The target is a bacterial ATPase.

Target sequence: MQKDVRKFGNSDKRGRVNTSNDPYLDQAGLPEPALCSECGAVYRKKRWFFDNEEAALLKRDAATRNVVCPGCRKIKDRYAEGFVSLRGAYLWQHEAEIRSMLRNEEHKAMAKNPLSRIISMERSADDMLIETTEEKLAEHLGRALHKAHQGDLKVTWADDHAVCRVDWRRDA

Starting minibinder: DEELEEQLEELAQQFQLDLQQAKRKWHKEIRAMMRAAFKAGAGRNEEEDDRRFEEATERYQEELREIRREYRRKERELRRQ

Here is the predicted structure of the unmutated complex.
């Protein structure tokens, strides 16, 4: 009997040998539709998204599968792929404004991708550390901060964009 | 060969698990470094922190290369039987 081993060795779109190392993304997917019990995101066509009308319908349907989405699970586990370090005297003088701007940028990112989230914003003496679920959000936060408040920005990636470190400083 | 196809699928599944485990180990190291630097504040050595970050990432990348080499080796062995 002839077998086509190329089907098996072909890391294509369906059963591909995974090139993503993200332990929170399931290649097989979830039974659809699903609803995130924490943030209200809807899962269809192997994607998470926000849709208030569909979420309301799913909440009323007893057959709806309720789960916790990868974004909310990363938050619970503090699994961060983005790190934003803010430093300098300007920070403490403008902290409320900066926090508000960063939350607004998260809100915009979530509208496009519910899994793009701030995990925490922690302050110590003169420093702030922000952790994000995705490396792209950390870069975006740093660039948005630099655009709005200037300062010195340094962005560093590791392992082909798997992790992003952002350092921002403004003393005056 | 149905047995071969099953063996190759099991190998691919193990390969994916190995990649994910390597990433979780690396992530724990990096987050611990970022947390320690944050706690140290003004007392941190930025050059040393960058060096540690790069070294941890290099170890992770070498582990990935080893996992890929082992996967390719085992795949070749299965296809030769």
């Amino acid at each position: 009997m002839q077998k086509d081993v190329r089907k098996f060795g072909n890391s294509d779109k369906r059963g591909r040998v995974n090139t993503s190392n993200d332990p929170y993304l399931d290649q097989a997917g979830l039974p659809e539709p699903a609803l995130c019990s924490e943030c209200g995101a809807v899962y269809r066509k192997k994607r998470w998204f926000f849709d208030n009308e569909e979420a309301a319908l799913l909440k009323r349907d007893a057959a709806t599968r309720n789960v916790v989405c990868p974004g909310c699970r990363k938050i619970k586990d503090r699994y961060a792929e983005g790190f934003v370090s803010l430093r300098g005297a300007y920070l403490w003088q403008h902290e409320a404004e900066i926090r508000s701007m960063l939350r607004n940028e998260e809100h915009k990112a979530m509208a496009k991708n519910p899994l793009s989230r701030i995990i925490s914003m922690e302050r110590s003496a003169d420093d702030m550390l922000i952790e994000t679920t995705e490396e792209k959000l950390a870069e975006h936060l740093g660039r948005a901060l630099h655009k709005a408040h200037q300062g010195d920005l340094k962005v560093t990636w590791a392992d082909d964009h798997a992790v992003c470190r952002v350092d921002w400083r403004r003393d005056a | 060969d149905e047995e071969l196809e099953e063996q190759l699928e099991e190998l691919a599944q193990q390969f994916q698990l190995d990649l994910q485990q390597a990433k979780r180990k690396w992530h724990k190291e990096i987050r611990a470094m970022m947390r320690a630097a944050f706690k140290a504040g003004a007392g941190r050595n930025e050059e040393e922190d960058d060096r540690r970050f790069e070294e941890a990432t290099e170890r992770y990348q070498e582990e990935l290369r080893e996992i890929r080499r082992e996967y390719r080796r085992k795949e070749r062995e299965l296809r030769r039987q």

All structures and binding effects described here come from computation, and none has been measured.

The first variant makes the substitution Phe15→Leu in the binder's first helix. Predicted affinity is essentially unchanged. Phe15 rests against the target's Val17, while the smaller leucine finds no stable partner, and binder Glu46 gains a salt bridge to target Arg87. The ring's contact appears dispensable, and the starting design remains the reference.

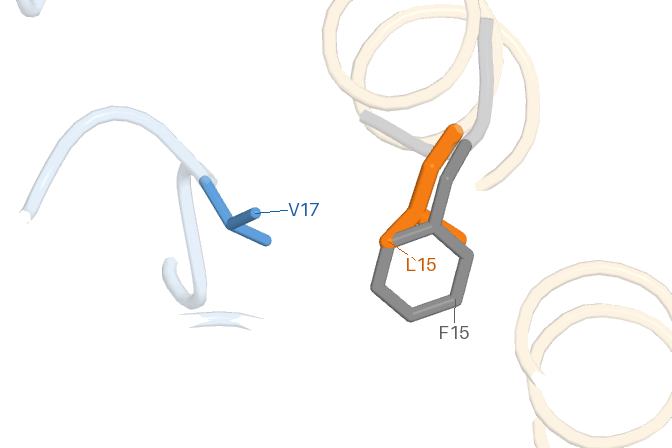
Phe15→Leu beside target Val17, with the old side chain in gray, the new one in orange and target residues in blue. Here and below, any dashes link polar atoms that lie close in one sampled model; the text follows the consensus of the predictions, so the two can differ.

Further along that helix comes Ile30→Leu. The modelled interface improves. Isoleucine lies against the target's Phe83, whereas leucine meets its Val163. Binder His27 also gains a hydrogen bond to target Tyr79 and contact with Glu81, although binder Lys23 loses its salt bridge to Glu81 and binder Arg31 its hydrogen bond to the target's Arg78 backbone. Leucine branches further from the backbone and favors helices, which may help it fit these nonpolar strand residues. This variant becomes the reference.

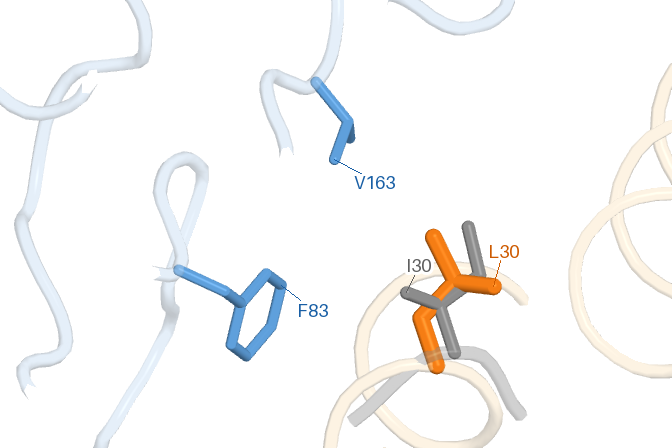
Ile30→Leu with target Phe83 and Val163.

Arg24→Leu in the first helix is paired with Phe53→Trp in the second. The score hardly distinguishes this variant from the reference. Leu24 keeps the contact with target Pro23 and adds Tyr79, while Trp53 extends from target Arg165 to Phe83, Ala158 and Val163. There seems to be room for a larger ring, but the extra packing brings no net gain, and neither substitution is kept.

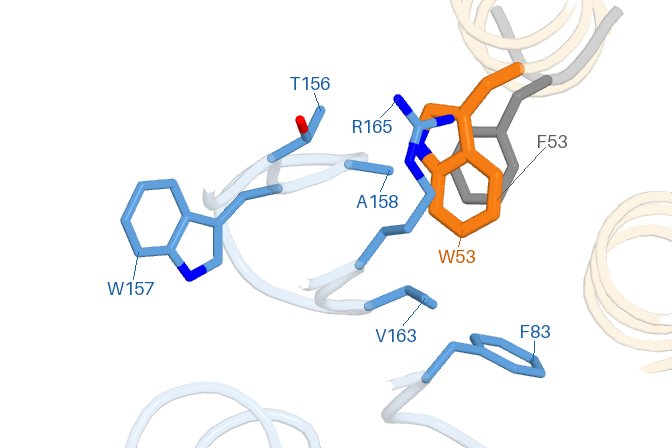
Phe53→Trp among target residues including Phe83, Ala158, Val163 and Arg165.

Phe53→Asn puts a small polar group at the same site. Predicted affinity decreases sharply. The phenyl ring lies against the target's Arg165, but asparagine holds no lasting contact and the binder adopts a different pose. Since tryptophan is tolerated, a broad side chain here probably helps seat the second helix. Phe53 stays.

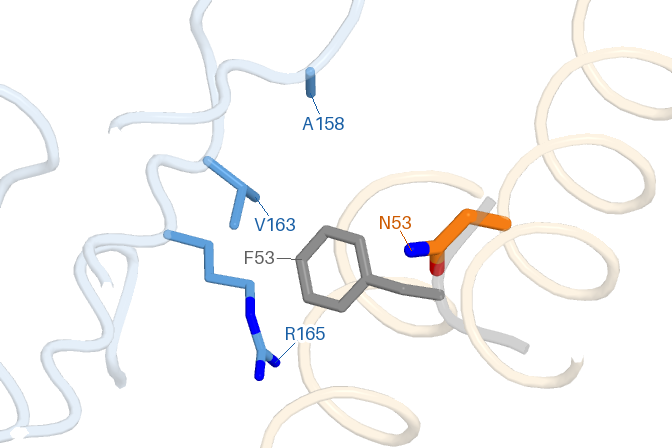
Phe53→Asn near target Ala158, Val163 and Arg165.

The next variant carries Arg31→Leu in the first helix. It is far inferior by the score. Arg31 forms a salt bridge with target Glu131 and lies along Phe83 and Arg78, despite sharing the latter's charge. Leucine retains only Phe83. The pose shifts, and the binder loses both the His27 hydrogen bond to target Tyr79 and the Arg35 salt bridge to target Glu122. Arginine's reach and charge likely anchor this stretch, so it is retained.

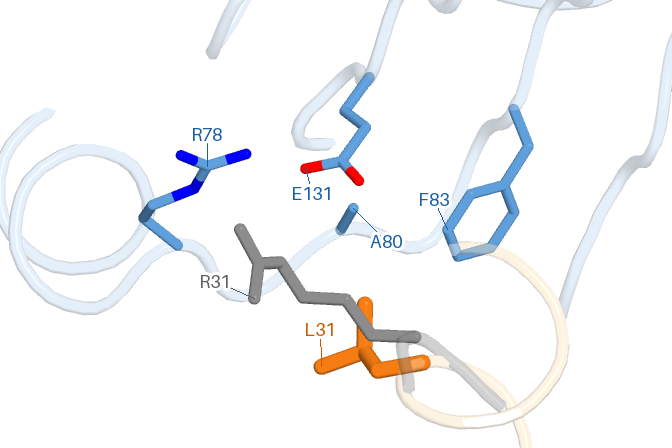
Arg31→Leu with target Arg78, Ala80, Phe83 and Glu131.

One helical turn along, the substitution is Met34→Tyr. It is expected to hurt binding. Both side chains touch the target's Phe83 and Arg165, and the only loss is the salt bridge from binder Glu46 to target Arg169. The contacts explain little, though a rigid ring may fit less easily than flexible methionine. The reference is unchanged.

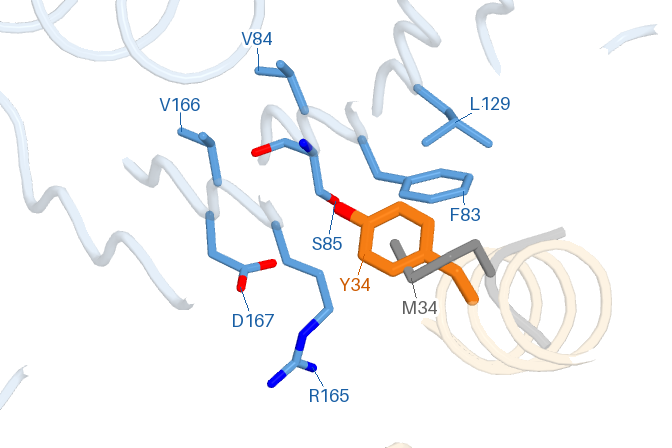
Met34→Tyr among target residues including Phe83, Leu129 and Arg165.

Phe38→Gln, late in the first helix, comes with Gln61→Glu in the second. The modelled interface deteriorates. Phe38 spreads across the target's Glu122, Arg123, Ser124, Asp127, Met128 and Leu129. Glutamine hydrogen-bonds to the Glu122 backbone but otherwise covers only Ser124 and Leu129. Meanwhile, Glu61 replaces a hydrogen bond to target Asp159 with a like-charge encounter. Lost packing, repulsion or both could be responsible, and the pair is dropped.

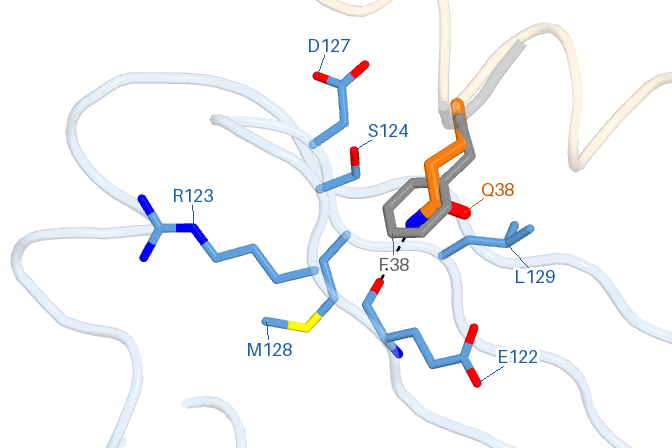
Phe38→Gln beside target Glu122, Ser124, Leu129 and their neighbors.

Another variant combines Phe38→Leu with Asp49→Asn in the second helix. Predicted affinity increases. Leucine covers the same target patch as phenylalanine, apart from Arg123. Asp49 has no stable partner, and Asn49 only grazes target Arg165. Binder Leu30 gains target Phe83 and binder Met34 gains target Leu129, but both contacts also appear in the preceding variant, so they cannot be the whole explanation. A compact nonpolar group may suit the patch, or removing a charge may help; the effects cannot be separated. Both substitutions enter the reference.

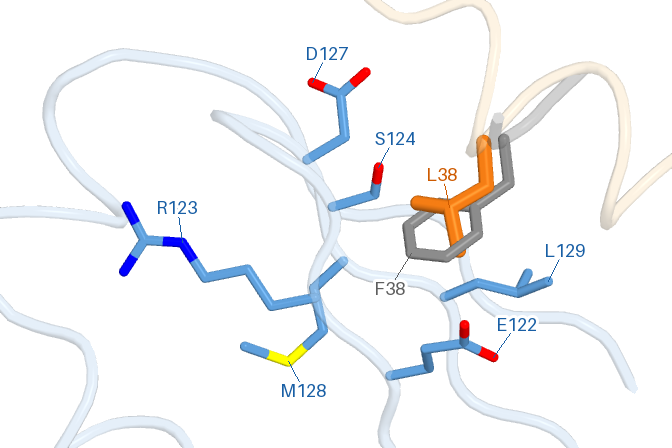
Phe38→Leu against target Glu122, Arg123, Ser124, Asp127, Met128 and Leu129.

Gln13→Asp adds a negative charge early in the first helix. The modelled interface is about as good as before. Neither residue engages the target consistently, which would explain the indifference. Gln13 stays.

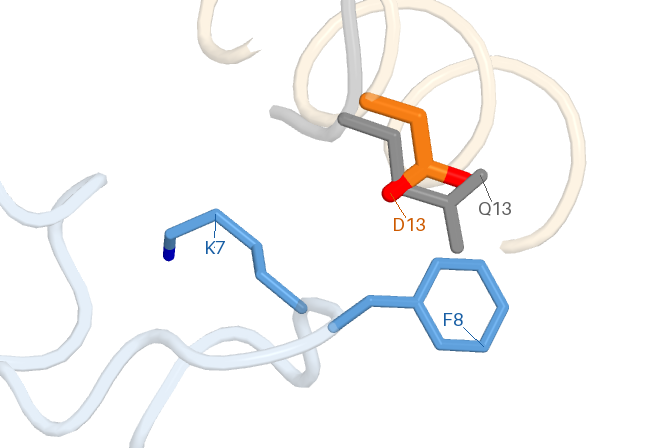
Gln13→Asp with target Lys7 and Phe8.

In the loop between the helices, the substitution is Arg44→Tyr. It is expected neither to help nor to hurt. Arg44 forms a salt bridge with target Asp127 but sits near the positive Arg87 and Arg169. Tyrosine keeps the packing against Arg87 while shedding both attraction and repulsion, which may cancel. Binder Glu46 also trades its salt bridge to Arg87 for one to target Lys154. The variant is set aside.

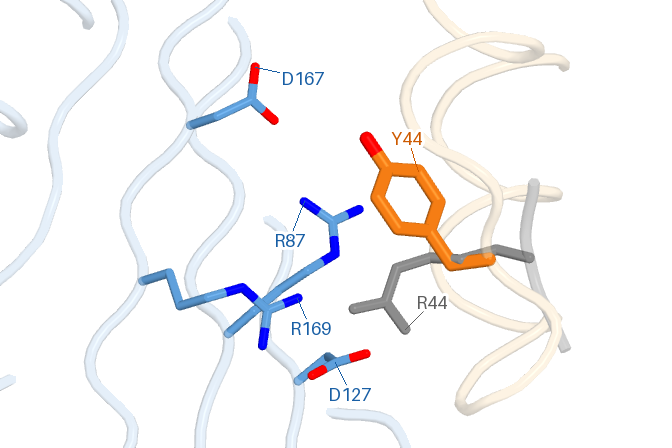
Arg44→Tyr with target Arg87, Asp127, Asp167 and Arg169.

Arg44→Tyr returns alongside Glu9→Asp in the first helix. Again the score is comparable to the reference's. Tyr44 lies against target Arg87 as before. Asp9 preserves the salt bridge to target Arg16 and adds one to Arg14, while binder Glu5 and Leu8 also gain contacts with this target loop. These peripheral pairings may be too exposed to water to add much, and neither substitution is adopted.

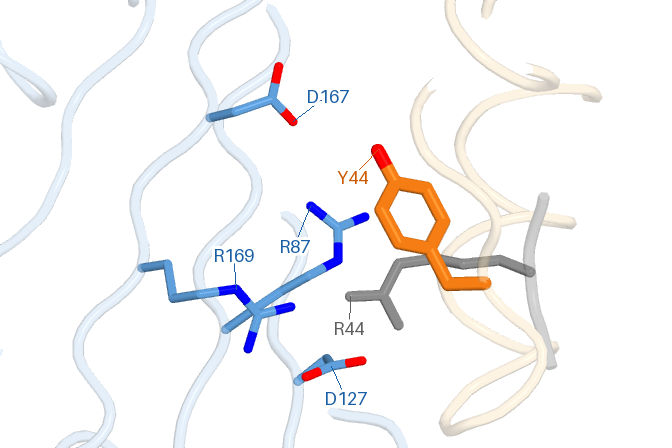
Arg44→Tyr, in the variant with Glu9→Asp, near target Arg87, Asp127 and Arg169.

Arg31→Trp and Phe53→Tyr together alter both helices. The variant is greatly inferior by the score. No reliable binding arrangement emerges, so new contacts cannot be assigned. Tryptophan cannot reproduce the Arg31 salt bridge to target Glu131, while tyrosine adds a hydroxyl to the ring that meets target Arg165. The earlier leucine result casts suspicion on position 31, although Tyr53 may contribute. Both are discarded.

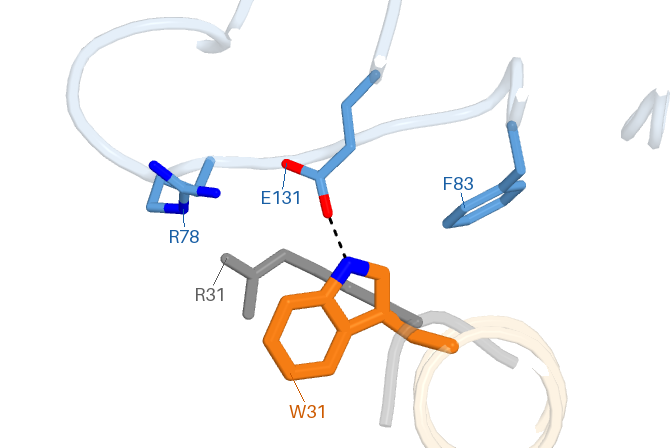
Arg31→Trp with target Arg78, Phe83 and Glu131.

Leu19→Met changes a nonpolar residue in the first helix. Predicted affinity holds steady. Leucine rests on the target's Asn21 and methionine merely brushes it, while binder Phe53 picks up target Ala158. Close packing against this polar loop residue seems to matter little. Leu19 remains.

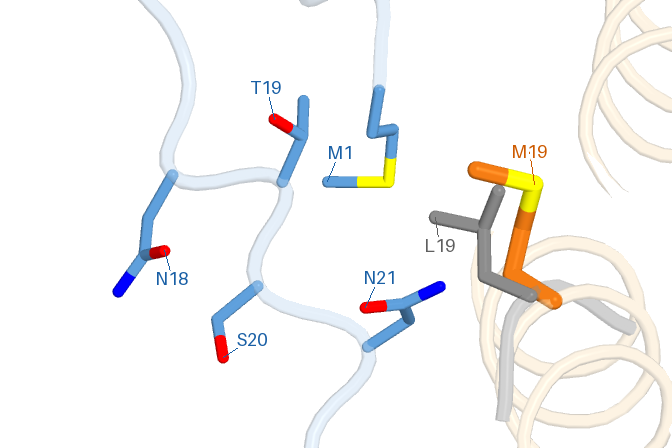
Leu19→Met beside the target stretch from Asn18 to Asn21.

Ala12→Leu in the first helix is combined with Arg44→Tyr. The modelled interface neither improves nor deteriorates appreciably. Leucine turns a marginal touch on target Val17 into real packing, and Tyr44 again keeps Arg87 but loses the Asp127 salt bridge. As with Phe15, covering Val17 appears to count for little. The reference stands.

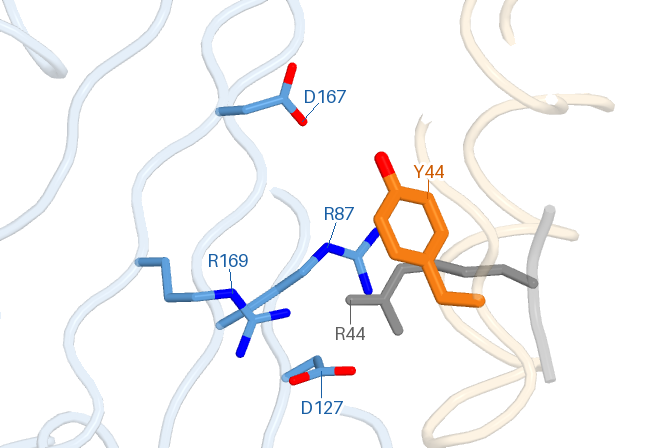
Arg44→Tyr, in the variant with Ala12→Leu, near target Arg87, Asp127 and Arg169.

At the binder's amino terminus, the substitution is Asp1→Ser. The score is much the same. Neither side chain has a steady target partner, and the salt bridge from binder Glu46 to target Arg87 disappears without evident cost. The change is not carried forward.

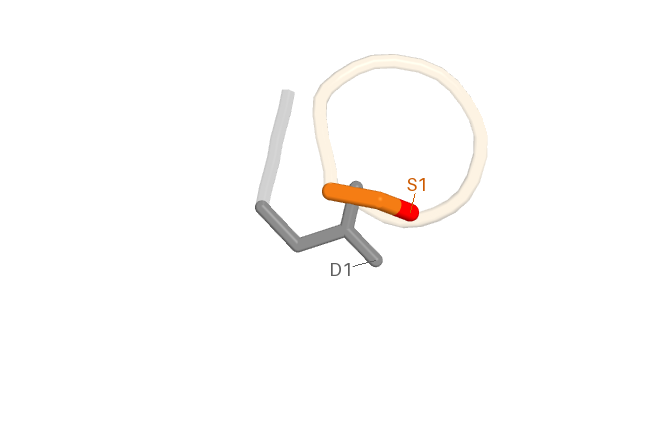
Asp1→Ser, with no target residue close enough to be drawn.

Arg44→Gln in the loop accompanies Tyr60→Lys in the second helix. Predicted affinity decreases steeply. Gln44 loses all stable contact, including target Arg87 and Asp127. Lys60 gains a salt bridge to target Asp159 but gives up tyrosine's hydrogen bond to target Asn21. The pose shifts, and binder Trp26 loses target Ala158, Asp159 and Ala162. Position 44 can do without its charge, so the loss of its packing or of Tyr60 is a likelier cause, though neither is isolated. Both original residues stay.

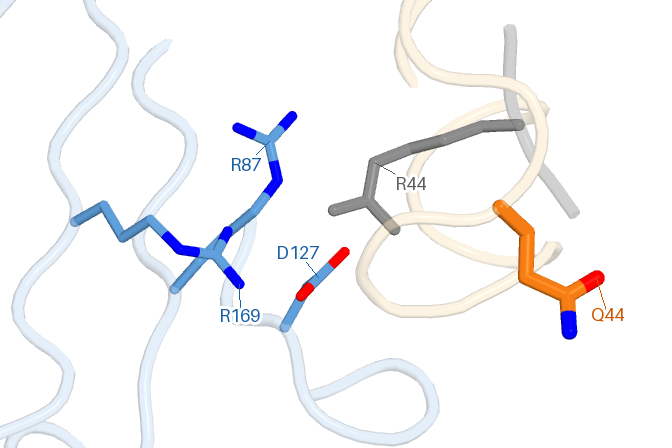
Arg44→Gln with target Arg87, Asp127 and Arg169.

Arg24→Phe in the first helix is paired with Leu64→Met in the second. The pair is expected to make little difference. Phe24 extends from target Pro23 to the target's Tyr24 and Tyr79. Met64 loses leucine's faint touch on target Asn21, and binder Tyr60 loses its hydrogen bond to that residue. Gains and losses may balance, and neither substitution is kept.

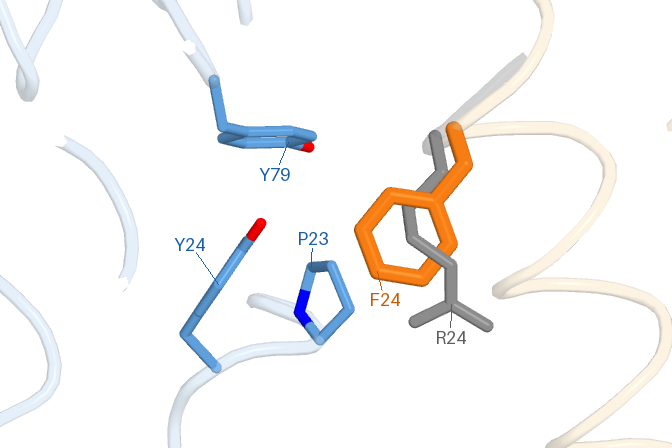
Arg24→Phe with target Pro23, Tyr24 and Tyr79.

The best design overall carries Ile30→Leu, Phe38→Leu and Asp49→Asn. It is superior to the starting design by the score, and its interface is modelled with confidence.

Final sequence: DEELEEQLEELAQQFQLDLQQAKRKWHKELRAMMRAALKAGAGRNEEENDRRFEEATERYQEELREIRREYRRKERELRRQ

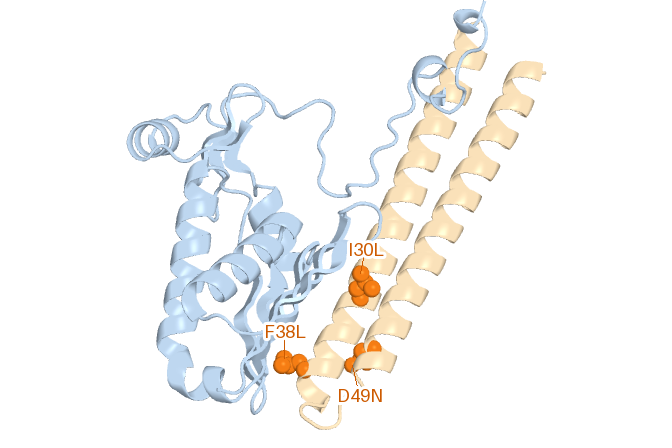
The final complex, with the target in pale blue, the binder in pale orange and the side chains that differ from the start as orange spheres.

For this target, the predictions favor a nonpolar helical face across the strands bearing Phe83, Leu129 and Val163. On the binder, that means leucine at 30, methionine rather than tyrosine at 34, and leucine at 38, whose benefit is seen only together with Asn49. They also favor Arg31 reaching target Glu131 and an aromatic residue at 53 against target Arg165. Binder Trp26, His27 and Tyr60 complete the central interface, with Arg35 and Asp50 supplying salt bridges, though none of these is varied alone.

The clearest changes to avoid are a nonpolar replacement for Arg31 and a small polar residue at 53. The pairs Gln38 with Glu61 and Gln44 with Lys60 are also disfavored. Extra contacts from binder positions 9, 12 and 24 bring no predicted gain in the combinations tried, so the models favor a good fit on the target's strands over more contact around their edges.